# Editing a minibinder against a Flavobacterium helix-turn-helix protein

A single tryptophan sits in the binding site on this target, a helix-turn-helix protein from Flavobacterium sp. 270. A 93-residue minibinder meets the site with two helices.

The target, possibly one domain of the protein: MIIEHAKIMNITVGNKLKEIRKSQKWSQEDVANYLQISQSLYAQIERGESMYWIDNLESICDVFKILPQQLIRNSVERNIFEKSINLEKIKTYEKTIAEQEIKIAELKKVIKKLKKSA

The starting binder: SALLRRYKRGYARVARAIKRIRGNRRALRSLLKQALALDPDDPEVKATLKEIRFLMRQAKGIFNYLMIVALKGLVLIDDTEEEDRRRANGGPN

A model of the two together, with the target as the first chain:
Amino acid sequence: MIIEHAKIMNITVGNKLKEIRKSQKWSQEDVANYLQISQSLYAQIERGESMYWIDNLESICDVFKILPQQLIRNSVERNIFEKSINLEKIKTYEKTIAEQEIKIAELKKVIKKLKKSA
Amino acid sequence: SALLRRYKRGYARVARAIKRIRGNRRALRSLLKQALALDPDDPEVKATLKEIRFLMRQAKGIFNYLMIVALKGLVLIDDTEEEDRRRANGGPN
């Protein structure tokens, strides 16, 4: 399931970051400071409890001196059926992205009107 | 190889979608900030905030999914490139 794969991915990334951190003899606070996030949030990432690492992928990779795909290498499997499902969902999301672009343009107009009425 | 080209094409498609959803996320964050500066008791402002927050939740889910797909794609590309290199250098299998 796609949701289950996301949870596995968070755990895989968290474990990888913990391994590198410990090998460099860094504390969680050290890494949190380098990433400019709270120690609590970084600890959540290491425990696989947060997807925040996705938003901060470039910073994490820069601090840890690792390529993004190396964070998840051990959890990736080749699966033709899974790729077929992913493609259909990608098509659905592309449509939703386009619909959002339209709604955003409409919201810009609504907010412009509301600012004038204030 | 044909497989490598297929994986790279799929990755490029996902990367383009990621760029678009990042743009939507930025625009929605800006609209949220602007809407929060308006009269919180205005029913139209309340409705606008609700719509923005819904779109933000939707965009976050899409972004997270597409990023994971892209990362998986990069692993597959790396592995396929290594396999192709090994075959060109004497076929380990």

Everything said here about structures and binding comes from computed predictions, not measurements. Each candidate is compared with the parent sequence, the best design so far, and its edits carry forward only where stated. Residues belong to the binder unless marked as the target's.

## 1. Gln34Leu and Leu66Phe

Gln34 touches target Ile111 and hydrogen-bonds to target Lys115, while Leu66 grazes target Ile90, Tyr93 and Ile97. What do Gln34Leu and Leu66Phe do?

The candidate ranks about level with the parent sequence. Phe66 packs against all three neighbours, but Leu34 loses target Lys115, so gain and loss may cancel.

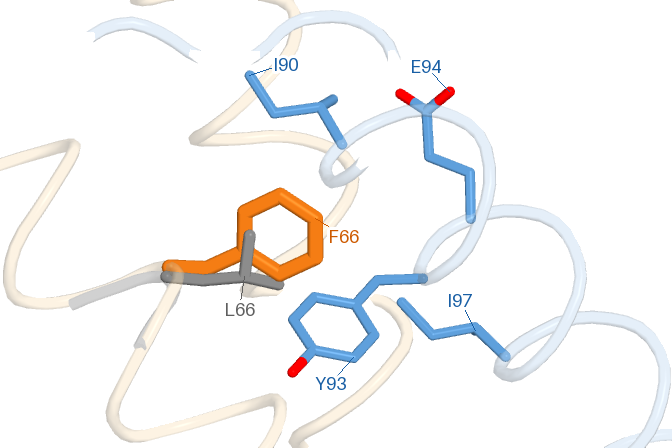
Leu66Phe, with the old side chain gray, the new one orange, and target Ile90, Tyr93 and Ile97 blue. Here and below, any dashes link polar atoms that lie close in one sampled model; the discussion ignores those that don't recur across predictions.

## 2. Arg13Tyr and Asp78Gln

Arg13 and Asp78 form salt bridges with target Glu94 and Arg73, respectively. How do Arg13Tyr and Asp78Gln fare?

Predicted affinity hardly moves. Each new residue hydrogen-bonds to the old partner, which may compensate for the lost charge pairing.

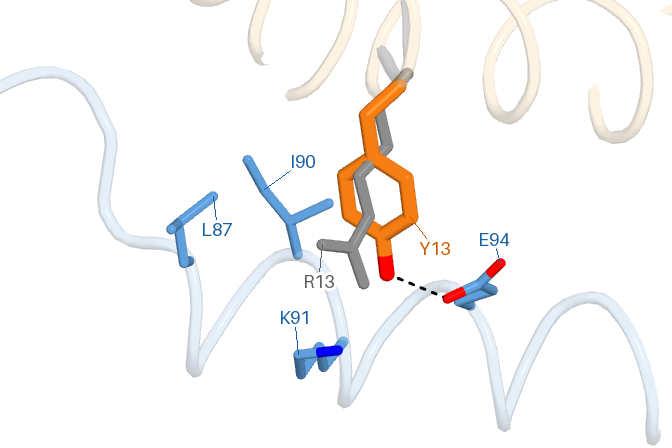
Arg13Tyr beside target Ile90 and Glu94.

## 3. Lys72Ala

In the second helix, Lys72 rests on target Val76 and pairs with target Glu82. What follows from Lys72Ala?

The modelled interaction gets stronger, and the edit is kept. Ala72 only brushes a hydrophobic patch including target Val76 and Phe81, while Tyr7 and Tyr65 gain hydrogen bonds to target Glu82 and Ser84. Removing a long, charged side chain may let the surfaces settle together.

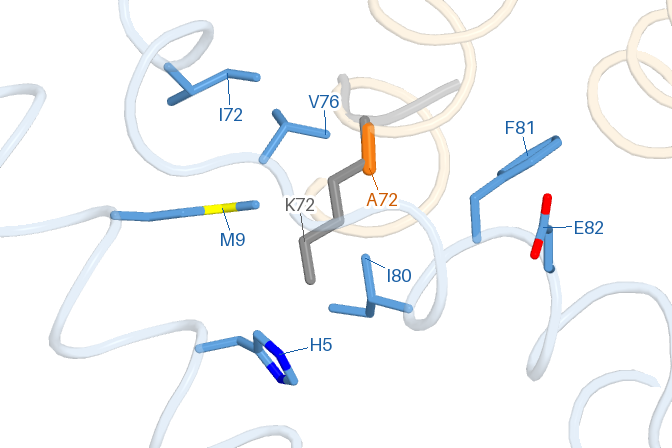
Lys72Ala among target Val76, Phe81 and Glu82.

## 4. Tyr11Leu and Phe63Leu

Tyr11 skims target Phe81, and Phe63 lies against target Ile54. What happens with Tyr11Leu and Phe63Leu?

This candidate ranks worse. Leu11 gains packing with target Phe81, but Leu63 loses target Ile54. The missing ring at 63 is a plausible cause, though the pair cannot separate the edits.

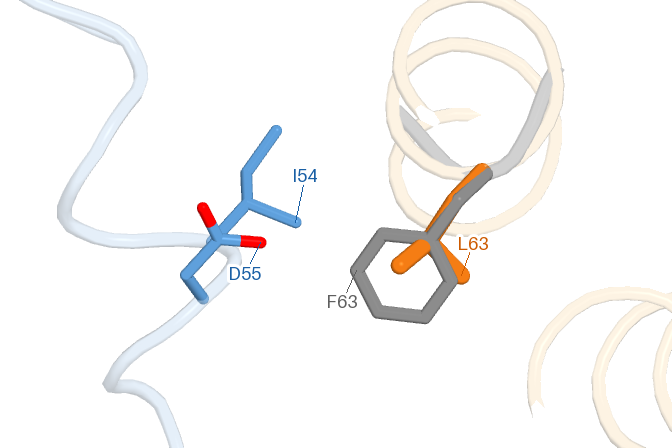
Phe63Leu near target Ile54 and Asp55.

## 5. Phe63Val

What does Phe63Val alone do, replacing the same ring on target Ile54?

Predicted affinity decreases. Val63 scarcely reaches that isoleucine, and Ile68 loses contact with it too. As with leucine, hydrophobicity without the ring's reach seems insufficient.

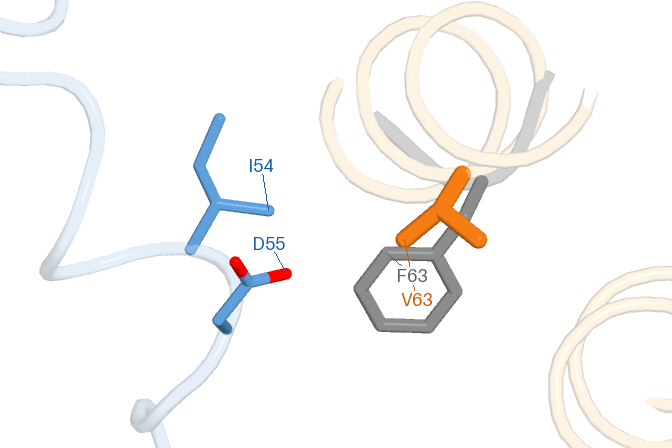
Phe63Val beside target Ile54 and Asp55.

## 6. Ile62Val

Ile62 sits against target Tyr93, Thr96 and Ile97. Does Ile62Val, one carbon smaller, matter?

The ranking is essentially unchanged. Val62 gives up the threonine but keeps the two more hydrophobic partners, which apparently suffice.

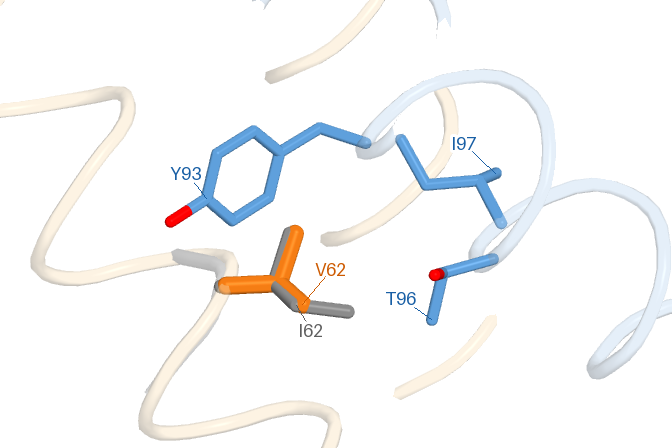
Ile62Val facing target Tyr93, Thr96 and Ile97.

## 7. Leu38Val and Glu83Arg

Leu38, in a loop, contacts target Leu114 and Lys115, while Glu83 now only grazes target Arg78. What comes of Leu38Val and Glu83Arg?

The modelled interaction stays about as strong. Val38 retains the leucine contact and Arg83 finds no steady partner, suggesting tolerance at both ends of the interface.

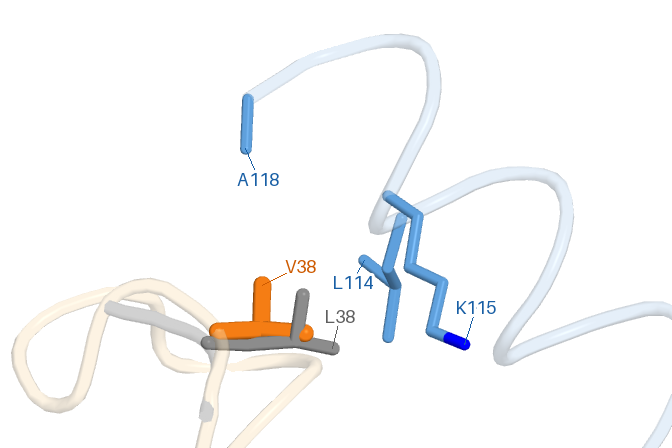
Leu38Val near target Leu114 and Lys115.

## 8. Gln58Asn and Asn64Tyr

Gln58 touches target Thr96 and hydrogen-bonds to target Gln100, and Asn64 meets target Met51 and Ile54. How do Gln58Asn and Asn64Tyr compare?

The candidate scores above the parent sequence and replaces it. Tyr64 keeps both contacts and adds packing and a hydrogen bond with target Asp55, while Asn58 retains only its hydrogen bond. A ring with a polar tip plausibly suits this mixed patch, although neither edit is tested alone.

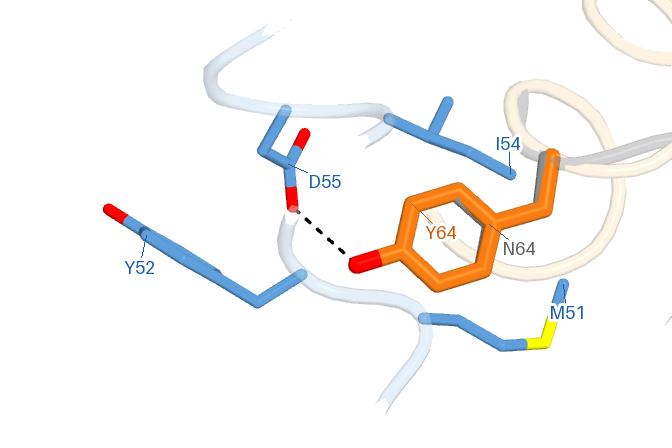
Asn64Tyr with target Met51, Ile54 and Asp55.

## 9. Arg13Lys and Asn58Gln

Arg13 lies on target Ile90 and pairs with target Glu94, and Asn58 hydrogen-bonds to target Gln100. Do Arg13Lys and Asn58Gln shift the prediction?

Predicted affinity is much the same. Gln58 regains target Thr96, but Lys13 loses the salt bridge despite keeping the charge. The effects may offset each other.

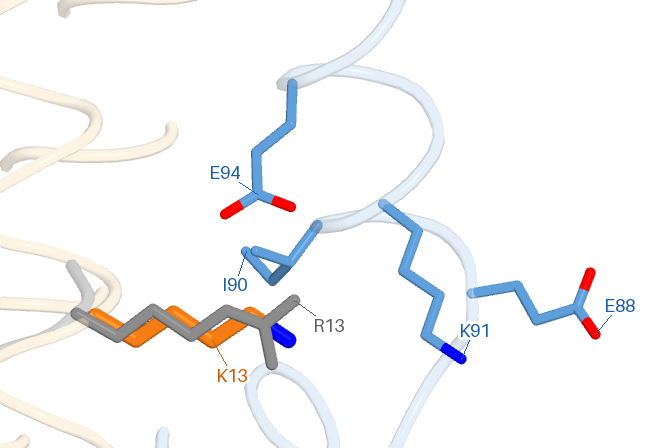
Arg13Lys near target Ile90 and Glu94.

## 10. Gln34Asn

In the first helix, Gln34 hydrogen-bonds to target Lys115. What does the shorter amide of Gln34Asn bring?

The candidate roughly ties with the parent sequence. Asn34 touches the lysine without the hydrogen bond, so that bond probably contributes little.

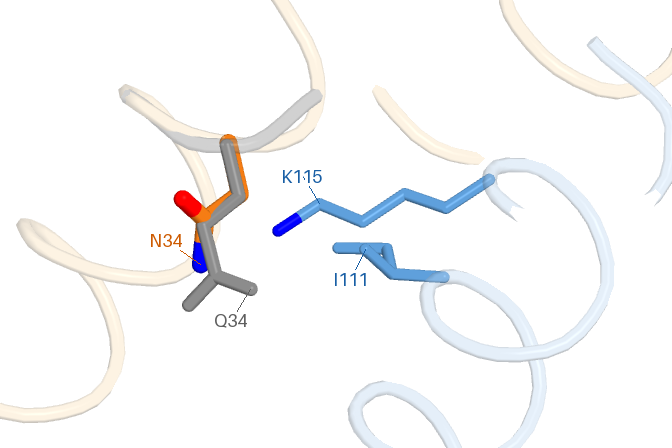
Gln34Asn beside target Ile111 and Lys115.

## 11. Arg6Thr and Gly73Val

Arg6 hydrogen-bonds to target Asn86, and Gly73 lies just within reach of target Phe81. Where do Arg6Thr and Gly73Val lead?

The ranking holds steady. Thr6 has no lasting contact, and Val73 only skims target Ile85. Ala72 gains packing with target Phe81 as Tyr7 and Tyr11 lose it, perhaps an even exchange.

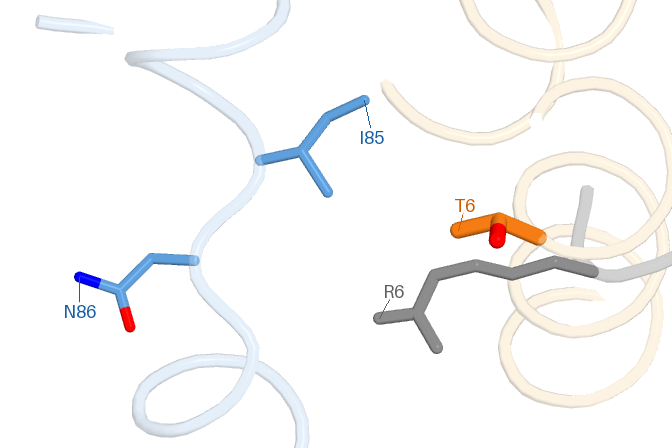
Arg6Thr near target Ile85 and Asn86.

## 12. Leu66Tyr and Leu76His

Leu66 lightly contacts target Ile90, Tyr93 and Ile97, while Leu76 rests on target Arg78 and Phe81. What do Leu66Tyr and Leu76His change?

By the model, binding is about equally likely. Tyr66 adds packing and hydrogen bonding around target Ile90, possibly balancing His76's loss of target Arg78.

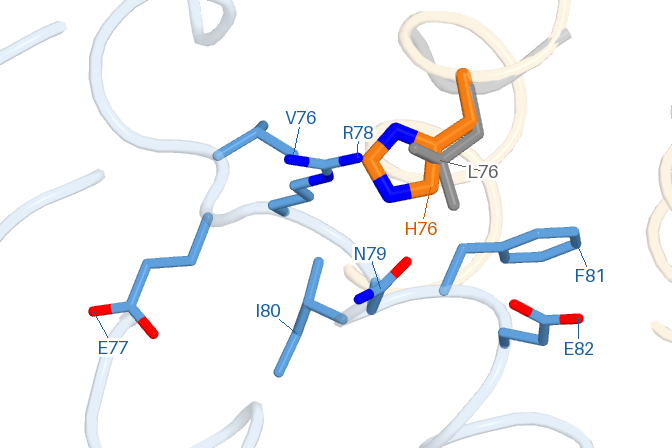
Leu76His among target Arg78, Phe81 and Glu82.

## 13. Asn58Gln and Gly73Leu

Asn58 hydrogen-bonds to target Gln100, and Gly73 hardly meets target Phe81. How does Asn58Gln fare alongside Gly73Leu?

Predicted affinity increases, and both edits carry forward. Leu73 packs against target Ile85, which valine only skimmed. Gln58 recovers target Thr96, and Leu55 regains its backbone hydrogen bond to target Gln100. Asn58Gln brought no net gain in candidate 9, which hints at leucine's reach as the reason without isolating it.

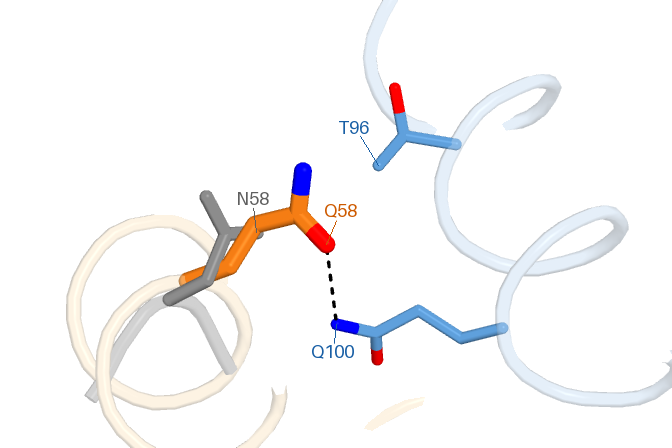
Asn58Gln facing target Thr96 and Gln100.

## 14. Glu83Ile

In this parent sequence, Glu83 forms a salt bridge with target Arg78. What is the effect of Glu83Ile?

The modelled interaction changes little. Ile83 makes no stable contact, but Asp79 takes over the salt bridge, which may cover the loss.

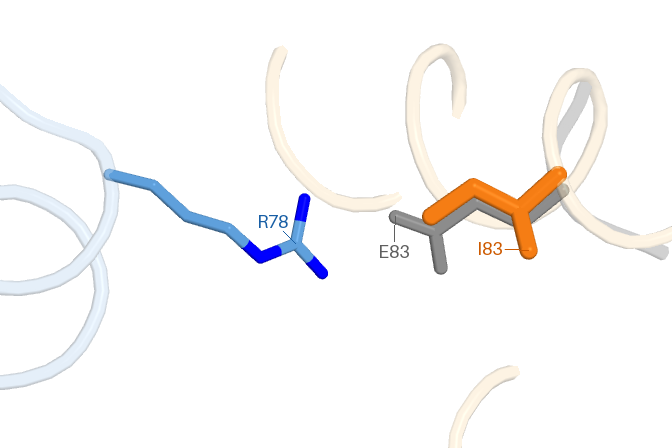
Glu83Ile near target Arg78.

## 15. Val75Phe

Val75 nestles among target Gln69, Ile72 and Phe81. How does the site respond to Val75Phe?

The candidate scores below the parent sequence. Phe75 trades target Gln69 for target Arg73, Leu71 loses target Leu57, and Asp79 and Glu83 lose their salt bridges. The bulky ring probably displaces its neighbours.

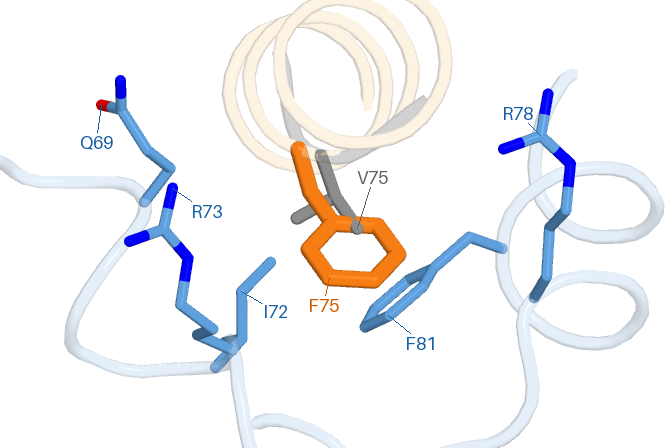
Val75Phe among target Gln69, Ile72, Arg73 and Phe81.

## 16. Arg25Tyr and Asp42Val

Arg25, in the first helix, pairs with target Asp55, while loop residue Asp42 grazes target Leu114. What results from Arg25Tyr and Asp42Val?

The modelled interaction gets weaker. Neither new residue holds a target contact. Losing the arginine's salt bridge is a likely cost, even though Lys60 now pairs with that aspartate, but Asp42Val may contribute too.

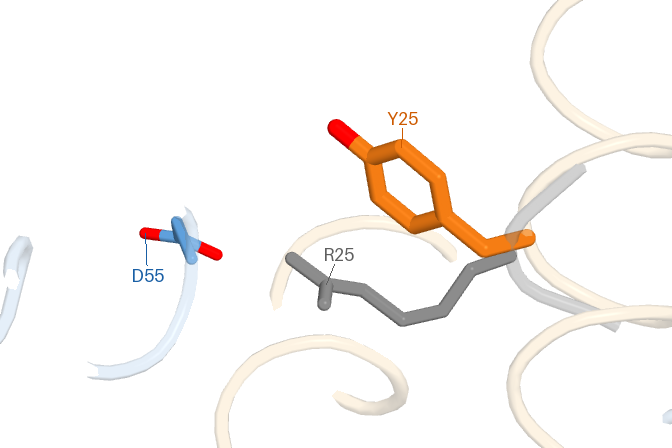
Arg25Tyr near target Asp55.

## 17. Tyr7Leu and Ala17Lys

Tyr7 leans on target Ile85, and Ala17 brushes target Glu94 and Ile97. What happens when the first helix takes Tyr7Leu and Ala17Lys?

The candidate is less likely to bind, by the model. Leu7 loses steady contact, and Lys17 lies against target Ile90 and Glu94 as Arg13 loses its salt bridge. Either the missing ring or crowding by lysine could be responsible.

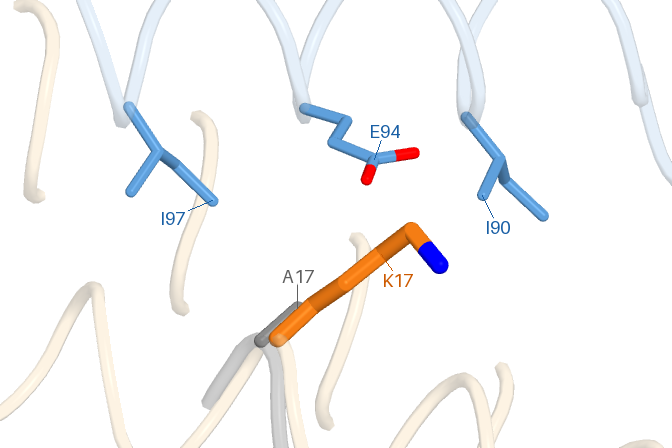
Ala17Lys beside target Ile90, Glu94 and Ile97.

## 18. Leu55Val and Leu76His

Leu55 contacts target Gln100 and Lys103, and Leu76 covers target Arg78, Phe81 and Glu82. How do Leu55Val and Leu76His perform?

Predicted affinity decreases. Val55 loses the lysine and the backbone hydrogen bond, His76 makes only glancing contacts, and Ala72 and Val75 leave target Phe81. Leu76His brought no net loss in candidate 12, so the cost may depend on Val55 or the changed surroundings.

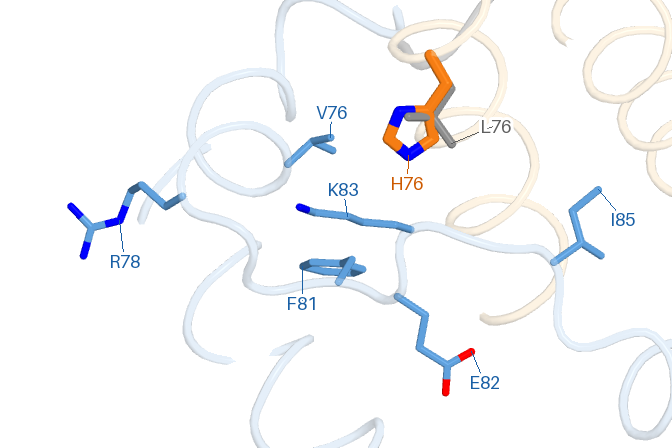
Leu76His near target Arg78, Phe81 and Glu82.

## 19. Tyr64Trp and Leu71Asp

Tyr64 engages target Met51, Ile54 and Asp55, while Leu71 sits among target Trp53, Leu57, Pro68 and Ile72. What do Tyr64Trp and Leu71Asp produce?

This candidate ranks far worse. Trp64 keeps only target Ile54, and Asp71 scarcely touches target Ile72. Burying a carboxylate in a hydrophobic pocket is costly and probably explains much of the drop, though the tyrosine's lost contacts may add to it.

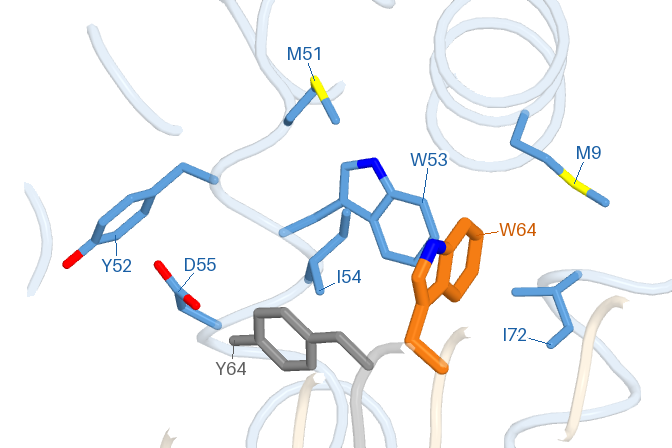
Tyr64Trp among target Met51, Trp53, Ile54 and Asp55.

## The resulting design

The best design overall is candidate 13: SALLRRYKRGYARVARAIKRIRGNRRALRSLLKQALALDPDDPEVKATLKEIRFLMRQAKGIFYYLMIVALALLVLIDDTEEEDRRRANGGPN

It differs from the start by Asn64Tyr, Lys72Ala and Gly73Leu, with position 58 back at glutamine. It ranks far better than the starting binder, and its predicted interface is confident.

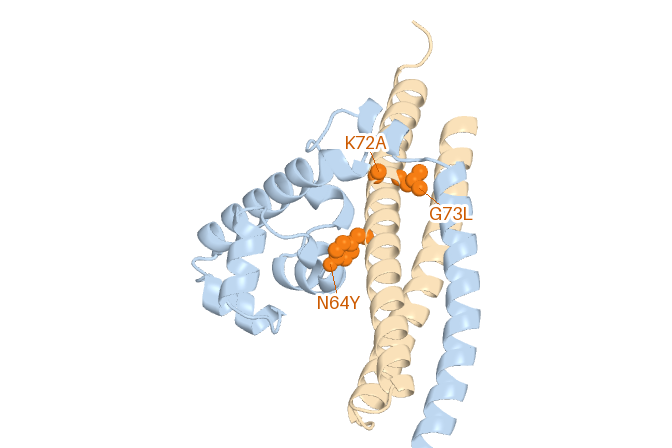
The final complex, with the target pale blue, the binder pale orange and the side chains changed by Asn64Tyr, Lys72Ala and Gly73Leu as orange spheres.

## What this target wants

The predictions favor a hydrophobic face on the binder's second helix: leucine at 71 in the pocket by target Trp53, phenylalanine at 63 on target Ile54, and tyrosine at 64 reaching target Asp55. Nearby, they prefer small alanine at 72, compact valine at 75 and leucine at 73 against target Ile85. Of the retained edits, only Lys72Ala shows its benefit alone.

The favored design also keeps Leu55 on target Gln100, Leu76 on target Phe81, Tyr7 on target Ile85 and Arg25 paired with target Asp55, though this evidence comes from paired edits. Positions 13, 34, 38, 62, 66 and 83 appear more forgiving.

The predictions argue against a smaller aliphatic residue at 63, lysine at 72, a bulky ring at 75 and, probably most of all, a negative charge at 71.